Mutations in an antibody Fv designed against Cmr5

The target was the bacterial CRISPR type III-B/RAMP module-associated protein Cmr5: MMTRDQCYAQAAHKRVSDLKQKYEQEEQKLKTYGSMAHKLPVLIRSAGLAQALTFLYARQLGLQGQLLTHLAETIGKEDDAHLLKDARNAPLREYMRLTQQVLDALLWYKRFAQSVLGVQPGEQTEEEVIENG

The starting binder was an antibody Fv: VH: QVQLVQSGAEVKKPGSSVKVSCKASGGNLNKIVISWVRQAPGQGLEYLGWININYGLKKYNEKFKGRVTITADKSTSTAYMELSSLRSEDTAVYYCARNSDSDEPDSLFAYWGQGTMVTVSS VL: DVVMTQSPLSLPVTLGQPASISCRSSQSSELLGGLTLLYWFQQRPGQSPRRLIYKVSNRDSGVPDRFSGSGSGTDFTLKISRVEAEDVGVYYCMQMYLGRGTFGQGTKLEIK

The two are predicted to dock like this:
């Protein structure tokens, strides 16, 4: 029997490794995914879970938006839409629990963004350059 | 200029499956997202799902999970929609639609294919 | 499930007069940060649909400025300030929300 943290680590490693293998020729897009994994915990702490997940949902058509789906699956939600619905509608106790679950999962997504994708905290992406320019 | 060309009309028997193609040309080839919409004769529009051709990322309308399979071939800029276990009520024109050159959701449905009539009859 | 209700379903209009089409969602689709994925489409007789408006009020390139969209929450409106003969067709609203996409029933616009 594995702990919750061990399950999150296993789920995150599988998903980040599969992403790297599938998209290894798309280095800049993998970088946007990895950069989002580093930024999302800060966004959750500054703007709250629901707003941070909405920001990510707005990017669902591209590779970096896949992180929301990965987080949902990792913590046991059916998909990204169900996670976002729960974050928008949950009473305070459940909202706090979801926030902690997402942050705990993100510790592993951040780790594997570095170790599997080679994406460091604070790296600037093509999307960030266009957005800030 | 963006163009979407769909495969030709099909006549199918109940219980079979159909696969409709949608070939995209023009625009940014690395940002093609194809949505599928159908319209039964004399009726309104019904959304089926989308696929980002470049990444194979896809979402189905929750209503159609299980019967619809959306796929793509990046090398030919072509998306496919397959509907299985066909019934007479699946008789419809099936449209594909493409996003503008953006990966944000508000870019969806910017350009439309000519439609593919699928008729399901015994 | 989200239901999108349009009214009227049939809209006969005199040339040059204004037209207004209402679309009501059974559930608010507004995301935090003001994002509402609400679209308006026109389908002329015998043609594929054409997007007119995206994100509630943004007019597509090539769409005449006599078309405008507005609304928030659950209530949205498409307005045509002066109806022209080329505007005949069926108009649909559509909402994308949390894994769901739903079209309204359509409003058939005709010239009297």
């Amino acid at each position: 029997m594995m702990t919750r943290d061990q399950c999150y680590a296993q789920a995150a490693h599988k998903r980040v490794s599969d992403l790297k293998q599938k998209y290894e020729q798309e280095e800049q897009k993998l970088k946007t995914y990895g950069s989002m994994a580093h930024k999302l915990p800060v966004l959750i702490r500054s703007a709250g879970l629901a707003q941070a997940l909405t920001f990510l949902y707005a990017r669902q058509l591209g590779l970096q938006g896949q992180l929301l789906t990965h987080l949902a699956e990792t913590i046991g939600k059916e998909d990204d839409a169900h996670l976002l619905k729960d974050a928008r509608n949950a009473p305070l106790r459940e909202y706090m629990r979801l926030t902690q679950q997402v942050l705990d999962a993100l510790l592993w997504y951040k780790r594997f963004a570095q170790s599997v994708l080679g994406v460091q905290p604070g790296e600037q992406t093509e999307e960030e350059v266009i957005e800030n320019g | 200029q963006v163009q979407l060309v769909q495969s030709g009309a099909e006549v199918k028997k109940p219980g079979s499956s159909v696969k409709v193609s949608c070939k995209a040309s023009g625009g940014n080839l690395n940002k093609i997202v194809i949505s599928w919409v159908r319209q039964a004769p004399g009726q309104g529009l019904e959304y089926l799902g989308w696929i980002n051709i470049n990444y194979g990322l896809k979402k189905y309308n929750e209503k159609f999970k299980g019967r619809v399979t959306i796929t793509a071939d990046k090398s030919t800029s072509t998306a496919y929609m397959e509907l299985s276990s066909l019934r007479s009520e699946d008789t419809a024109v099936y449209y594909c639609a493409r996003n503008s050159d953006s990966d944000e959701p508000d870019s969806l449905f910017a350009y439309w294919g000519q439609g593919t009539m699928v008729t399901v009859s015994s | 499930d989200v239901v999108m209700t349009q009214s009227p379903l049939s809209l006969p209009v005199t040339l040059g007069q204004p037209a207004s089409i209402s679309c009501r969602s059974s559930q608010s689709s507004e995301l935090l940060g003001g994002l509402t994925l609400l679209y308006w489409f026109q389908q002329r007789p015998g043609q594929s649909p054409r997007r007119l408006i995206y994100k509630v009020s943004n007019r597509d390139s090539g769409v005449p400025d006599r078309f405008s969209g507005s609304g928030s929450g659950t209530d949205f409106t498409l307005k045509i300030s002066r109806v022209e003969a080329e505007d005949v067709g069926v108009y649909y609203c559509m909402q994308m929300y949390l894994g769901r996409g739903t079209f309204g029933q359509g409003t058939k616009l005709e010239i009297k």

Binder residues carry the prefix H: (heavy chain) or L: (light chain), target residues carry none, and numbering is sequential along each chain. Every structure and binding outcome here was computed rather than measured.

The site comprised a short Cmr5 loop, Q60 to G62, and the surrounding helices. In the starting model, the heavy chain gathered around L61 in that loop and reached toward Y23 and K29 with H:Y55. The light chain lay against the helical residues A50, Y57, L84 and R88.

Round 1. After H:K59→E and L:Y97→W, the binder was predicted to bind far more loosely than the starting design. H:K59, in CDR-H2, had formed a salt bridge with D80, and L:Y97, in CDR-L3, had hydrogen-bonded to R88. The variant could not be placed reliably on the target. Glutamate may have been repelled by D80, or tryptophan may have been too bulky, but their effects could not be separated. Neither mutation was kept.

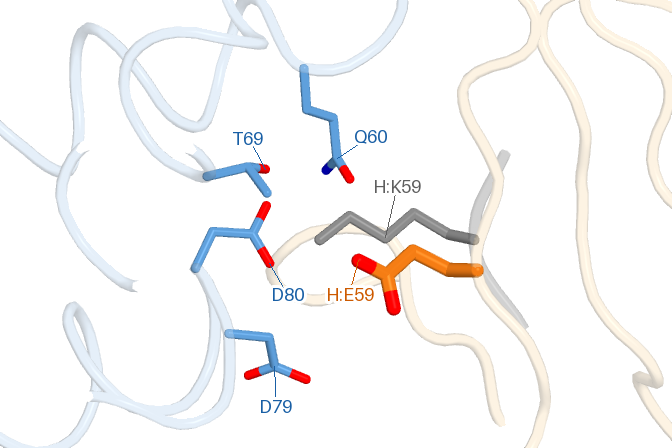
H:K59→E near Q60, D79 and D80, with the variant laid onto the earlier pose, the old side chain gray, the new one orange and target residues blue. Dashes in these pictures mark polar contacts in a single prediction; some don't hold up in repeat predictions, and the text doesn't count them.

Round 2. Swapping in H:V33→W was expected to make the Fv a much weaker binder. This CDR-H1 valine had rested against L61, and with tryptophan there was no dependable model of the complex. Several binder residues already surrounded L61, so a large indole probably found no room. Valine stayed.

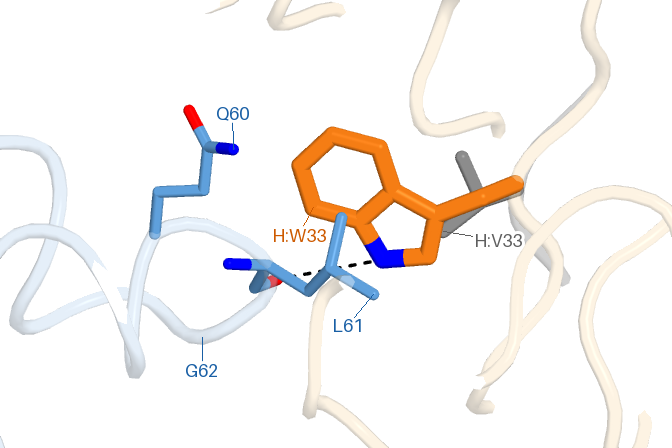
H:V33→W beside Q60, L61 and G62.

Round 3. The H:D103→Y variant was predicted to bind more tightly than the running best. The aspartate, in CDR-H3, had touched G62 while sitting near the like charge of E127. Tyrosine removed that charge and lay against both L61 and G62, although H:P105 lost its contact with Q60. Less repulsion and more packing on the target loop plausibly helped this version of CDR-H3. The variant became the running best.

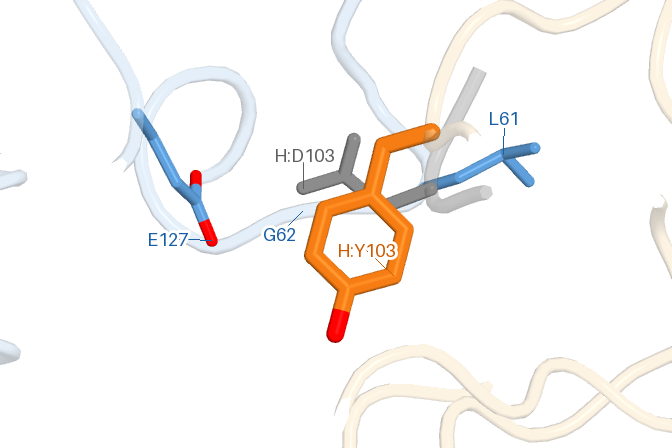
H:D103→Y with L61, G62 and E127.

Round 4. After H:N52→F, modelled binding was far looser. The CDR-H2 asparagine had hydrogen-bonded to the backbone of L61, whereas the variant had no convincing bound arrangement. A phenyl ring cannot make that bond and needs more space, which suggested that the position suited a small polar side chain. The mutation was dropped.

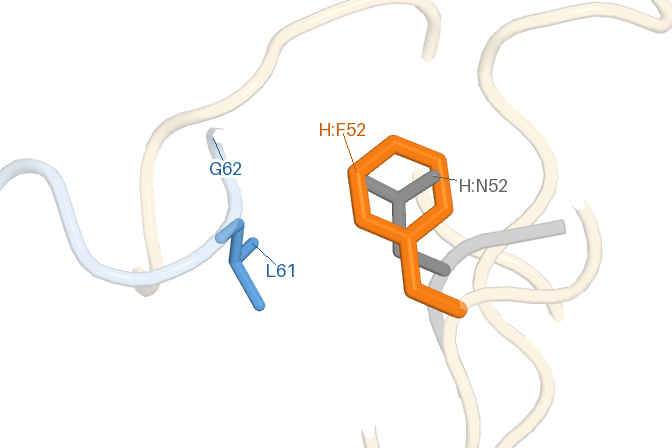
H:N52→F next to L61 and G62.

Round 5. Swapping in H:Y103→H left a weaker predicted binder than the running best. Tyrosine had covered L61 and G62, but histidine touched I130 instead. At this stage, CDR-H3 may have relied on the tyrosine ring to hold it against the target loop. Tyrosine was retained.

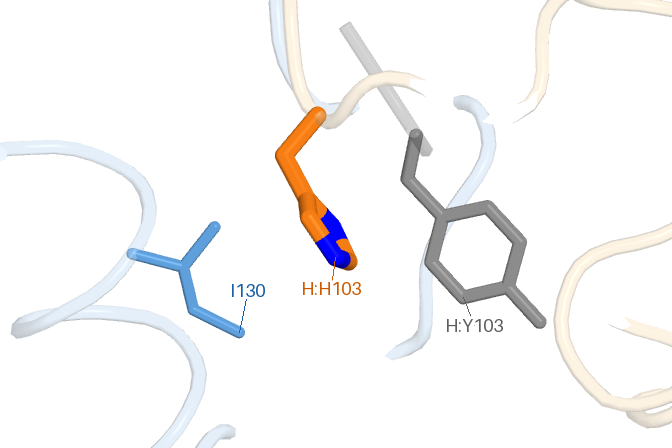
H:Y103→H near I130, with the old binder laid onto the new pose.

Round 6. The H:W50→F variant was expected to bind far less tightly than the running best. The CDR-H2 tryptophan had spanned Q60 and L61, while phenylalanine reached only L61. An exchange of aromatic residues can look conservative, yet a single ring apparently could not cover the same surface as the indole. Tryptophan stayed.

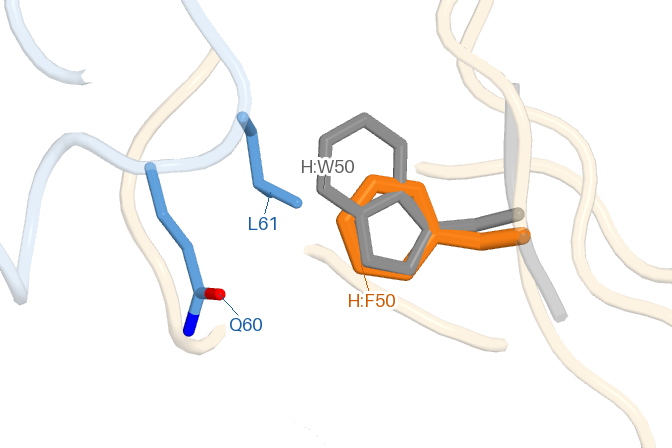
H:W50→F against Q60 and L61.

Round 7. After H:W50→I, the binder was predicted to hold the target far more loosely. The tryptophan that had lain across Q60 and L61 was gone, and no trustworthy pose emerged. Taken with round 6, this implied that hydrophobic character alone was insufficient and that the broad, flat shape of tryptophan mattered. The running best was unchanged.

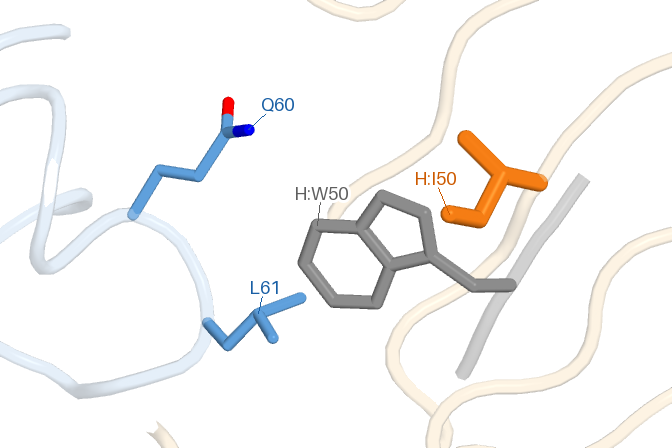
H:W50→I with Q60 and L61.

Round 8. Swapping in H:P105→I made the Fv a stronger binder in the prediction. The CDR-H3 proline had touched only A58. Isoleucine packed against A58, Q60 and L61, and its backbone hydrogen-bonded to the backbone of A58. Nearby, H:Y103 gained a main-chain hydrogen bond with L61, and H:E104 came against R59. In the light chain, L:L35 gained contact with A58 while L:L32 lost T54. Proline has no amide hydrogen and restricts the backbone, so replacing it probably let CDR-H3 settle along the target's main chain, with the branched side chain adding nonpolar contact. The mutation was carried forward.

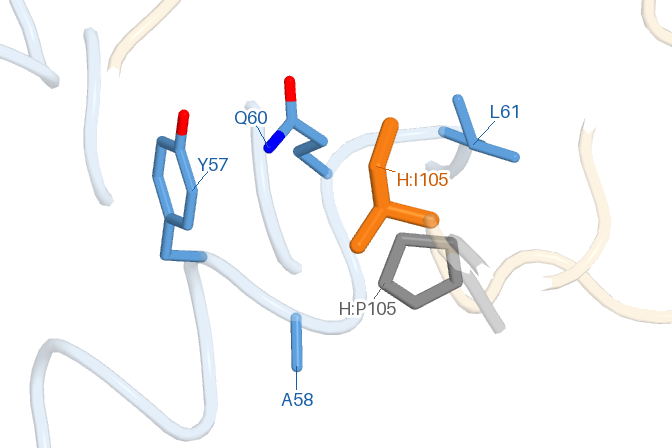
H:P105→I among Y57, A58, Q60 and L61.

Round 9. The H:L57→I variant was predicted to bind about as well as the running best. Both side chains at this CDR-H2 position met G62, L63 and Q66. That patch seemed indifferent to where the aliphatic chain branched, and leucine was left in place.

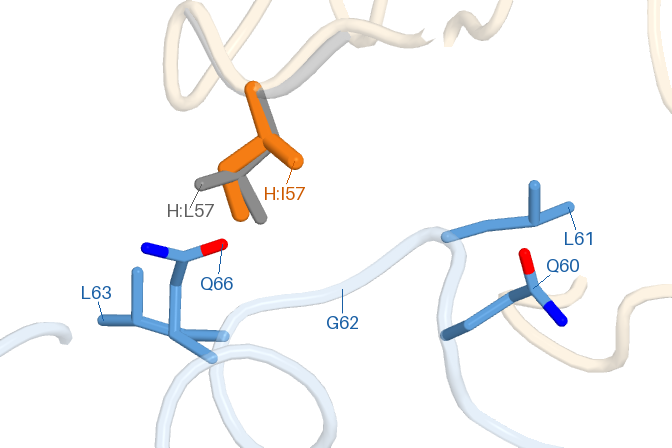
H:L57→I near G62, L63 and Q66.

Round 10. After L:S29→I and L:L32→A, both in CDR-L1, the binder was expected to bind more tightly. Neither serine nor isoleucine at L:29 made a lasting target contact. L:L32 had touched A50 and R88, whereas alanine sat against A50 and Q51. Elsewhere, H:Y103 lost a contact with E127, and L:L98 stopped packing against Y57. The small methyl group may have fitted the helix surface better, or the isoleucine may have shaped the binder loop indirectly. Neither mutation was tried alone, so the credit remained with the pair, and both entered the running best.

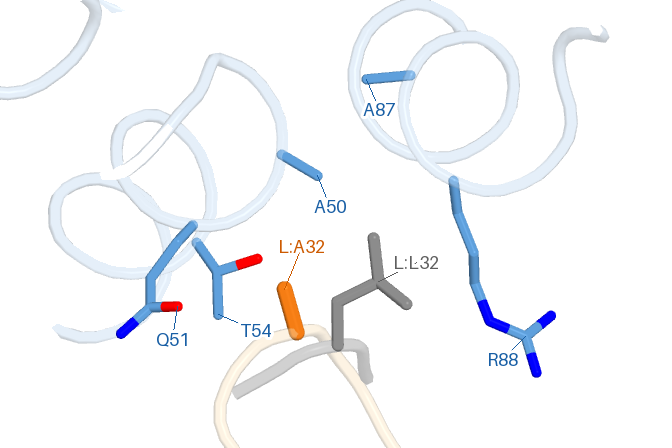
L:L32→A with A50, Q51, T54 and R88.

Round 11. Swapping in H:L57→I and H:D106→S left the Fv about equally good as a predicted binder. H:L57 now touched G62 and L63, and isoleucine added Q66. Position H:106, in CDR-H3, had no persistent target contact with either side chain. L:L98 regained its packing against Y57, while H:E104 lost its packing against R59. These small shifts may have offset one another or simply mattered little. Neither mutation was kept.

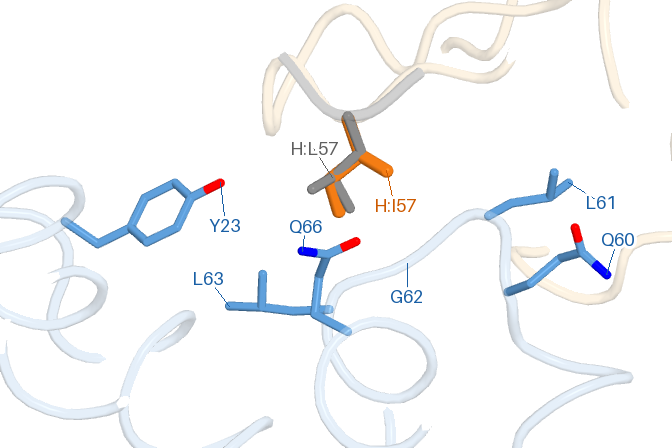
H:L57→I beside Y23, G62, L63 and Q66.

Round 12. The L:Y97→F variant was expected to bind roughly as well as the running best. Removing the hydroxyl replaced a hydrogen bond to R88 with packing against the same residue. The bond therefore appeared dispensable while a ring of similar size remained. This did not settle round 1, because tryptophan is larger than either residue. Tyrosine stayed.

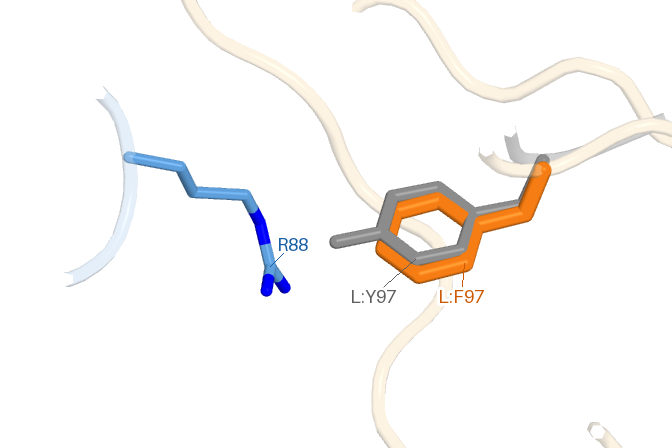
L:Y97→F next to R88.

Round 13. After H:N52→K, computed binding was far looser. Lysine still hydrogen-bonded to the L61 backbone and also packed against that residue, and H:Y103 gained contact with E127. However, H:Y55 lost G62, and H:L57 lost both G62 and L63. The long, charged side chain probably kept its own bond at the cost of displacing its CDR-H2 neighbors. As in round 4, the position appeared to need compactness, and asparagine was retained.

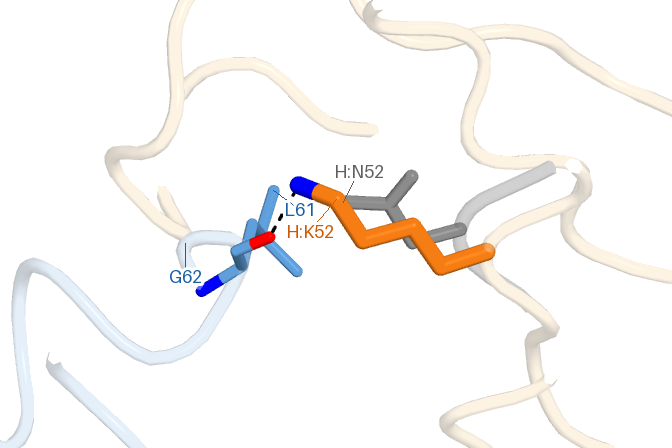
H:N52→K with L61 and G62.

Round 14. Swapping in H:E104→Y was predicted to give about as good a binder as before. The CDR-H3 glutamate had packed against R59 and formed a salt bridge with it. Tyrosine kept the packing and supplied a hydrogen bond instead, while H:I105 picked up contact with L61. R59 seemed to accept either a charged or a neutral polar partner. The running best kept glutamate.

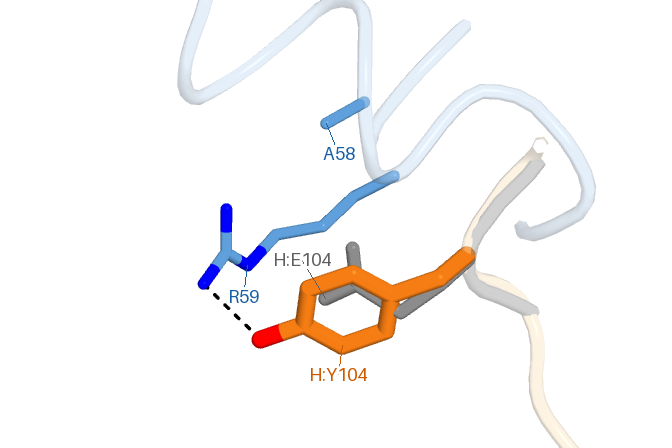
H:E104→Y near A58 and R59.

Round 15. The H:Y103→D variant, which restored the starting residue, was expected to bind about as well as the running best. Aspartate gave up packing against L61 and again lay near the negative E127, but it kept the G62 contact and the main-chain hydrogen bond with L61. H:K31 also gained a salt bridge with E127. The advantage of tyrosine in round 3 was no longer evident, perhaps because the backbone bonds acquired in round 8 now held CDR-H3 in place. Tyrosine remained in the running best.

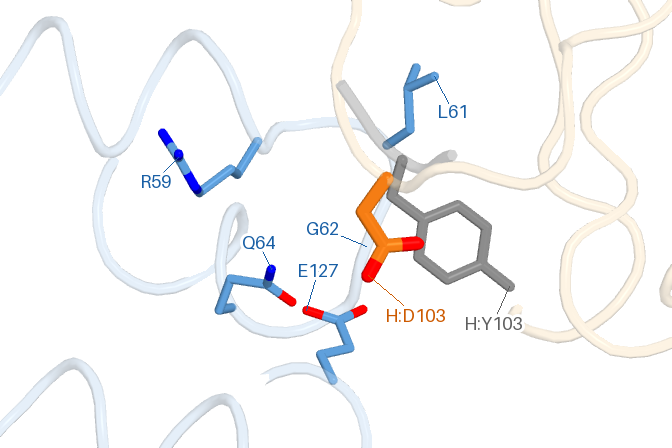
H:Y103→D among R59, L61, G62 and E127.

Round 16. After H:Y103→H, the binder was predicted to bind much as before. Histidine preserved the main-chain bond with L61 and the packing against L61 and G62. It also touched and hydrogen-bonded to E127, and L:L98 regained packing against Y57. The same mutation had weakened predicted binding in round 5, so the effect of this side chain evidently depended on its surroundings, plausibly on how well the backbone was anchored. The mutation was not adopted.

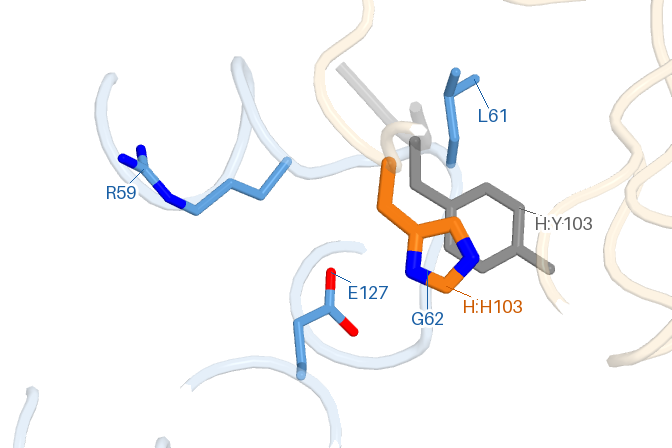
H:Y103→H with R59, L61, G62 and E127.

The best design overall came from round 10 and carried H:D103→Y, H:P105→I, L:S29→I and L:L32→A. It was predicted to bind far more tightly than the starting Fv, and its interface was modelled with confidence.

Its sequence was: VH: QVQLVQSGAEVKKPGSSVKVSCKASGGNLNKIVISWVRQAPGQGLEYLGWININYGLKKYNEKFKGRVTITADKSTSTAYMELSSLRSEDTAVYYCARNSDSYEIDSLFAYWGQGTMVTVSS VL: DVVMTQSPLSLPVTLGQPASISCRSSQSIELAGGLTLLYWFQQRPGQSPRRLIYKVSNRDSGVPDRFSGSGSGTDFTLKISRVEAEDVGVYYCMQMYLGRGTFGQGTKLEIK

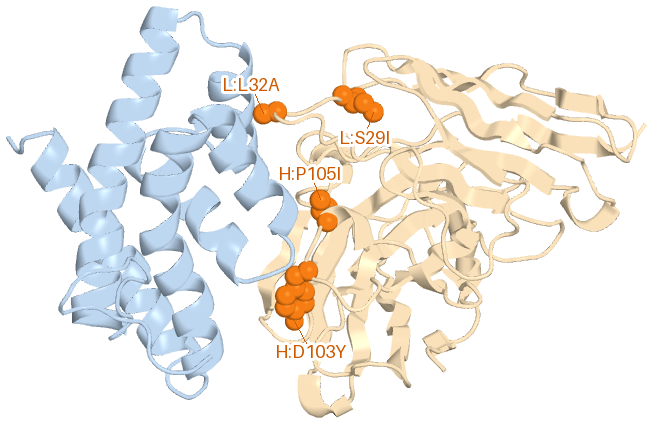
The whole final complex, with Cmr5 pale blue, the binder pale orange and the side chains that differ from the start as orange spheres.

The predictions favored a close fit around the target's Q60 to G62 loop: a small hydrophobic valine at H:33, a broad tryptophan at H:50 and a compact asparagine at H:52 bonding to the L61 backbone. In CDR-H3 they favored isoleucine over proline at H:105, along with main-chain hydrogen bonds to A58 and L61. With those bonds present, H:103 accepted tyrosine, histidine or aspartate. H:57 accepted leucine or isoleucine, H:104 glutamate or tyrosine, and L:97 tyrosine or phenylalanine. On the helical surface, the preferred light chain set alanine at L:32 against A50 and Q51, paired with isoleucine at L:29. The predictions argued against bulkier residues at H:33 or H:52, smaller ones at H:50, and the combination of an acidic H:59 near D80 with tryptophan at L:97.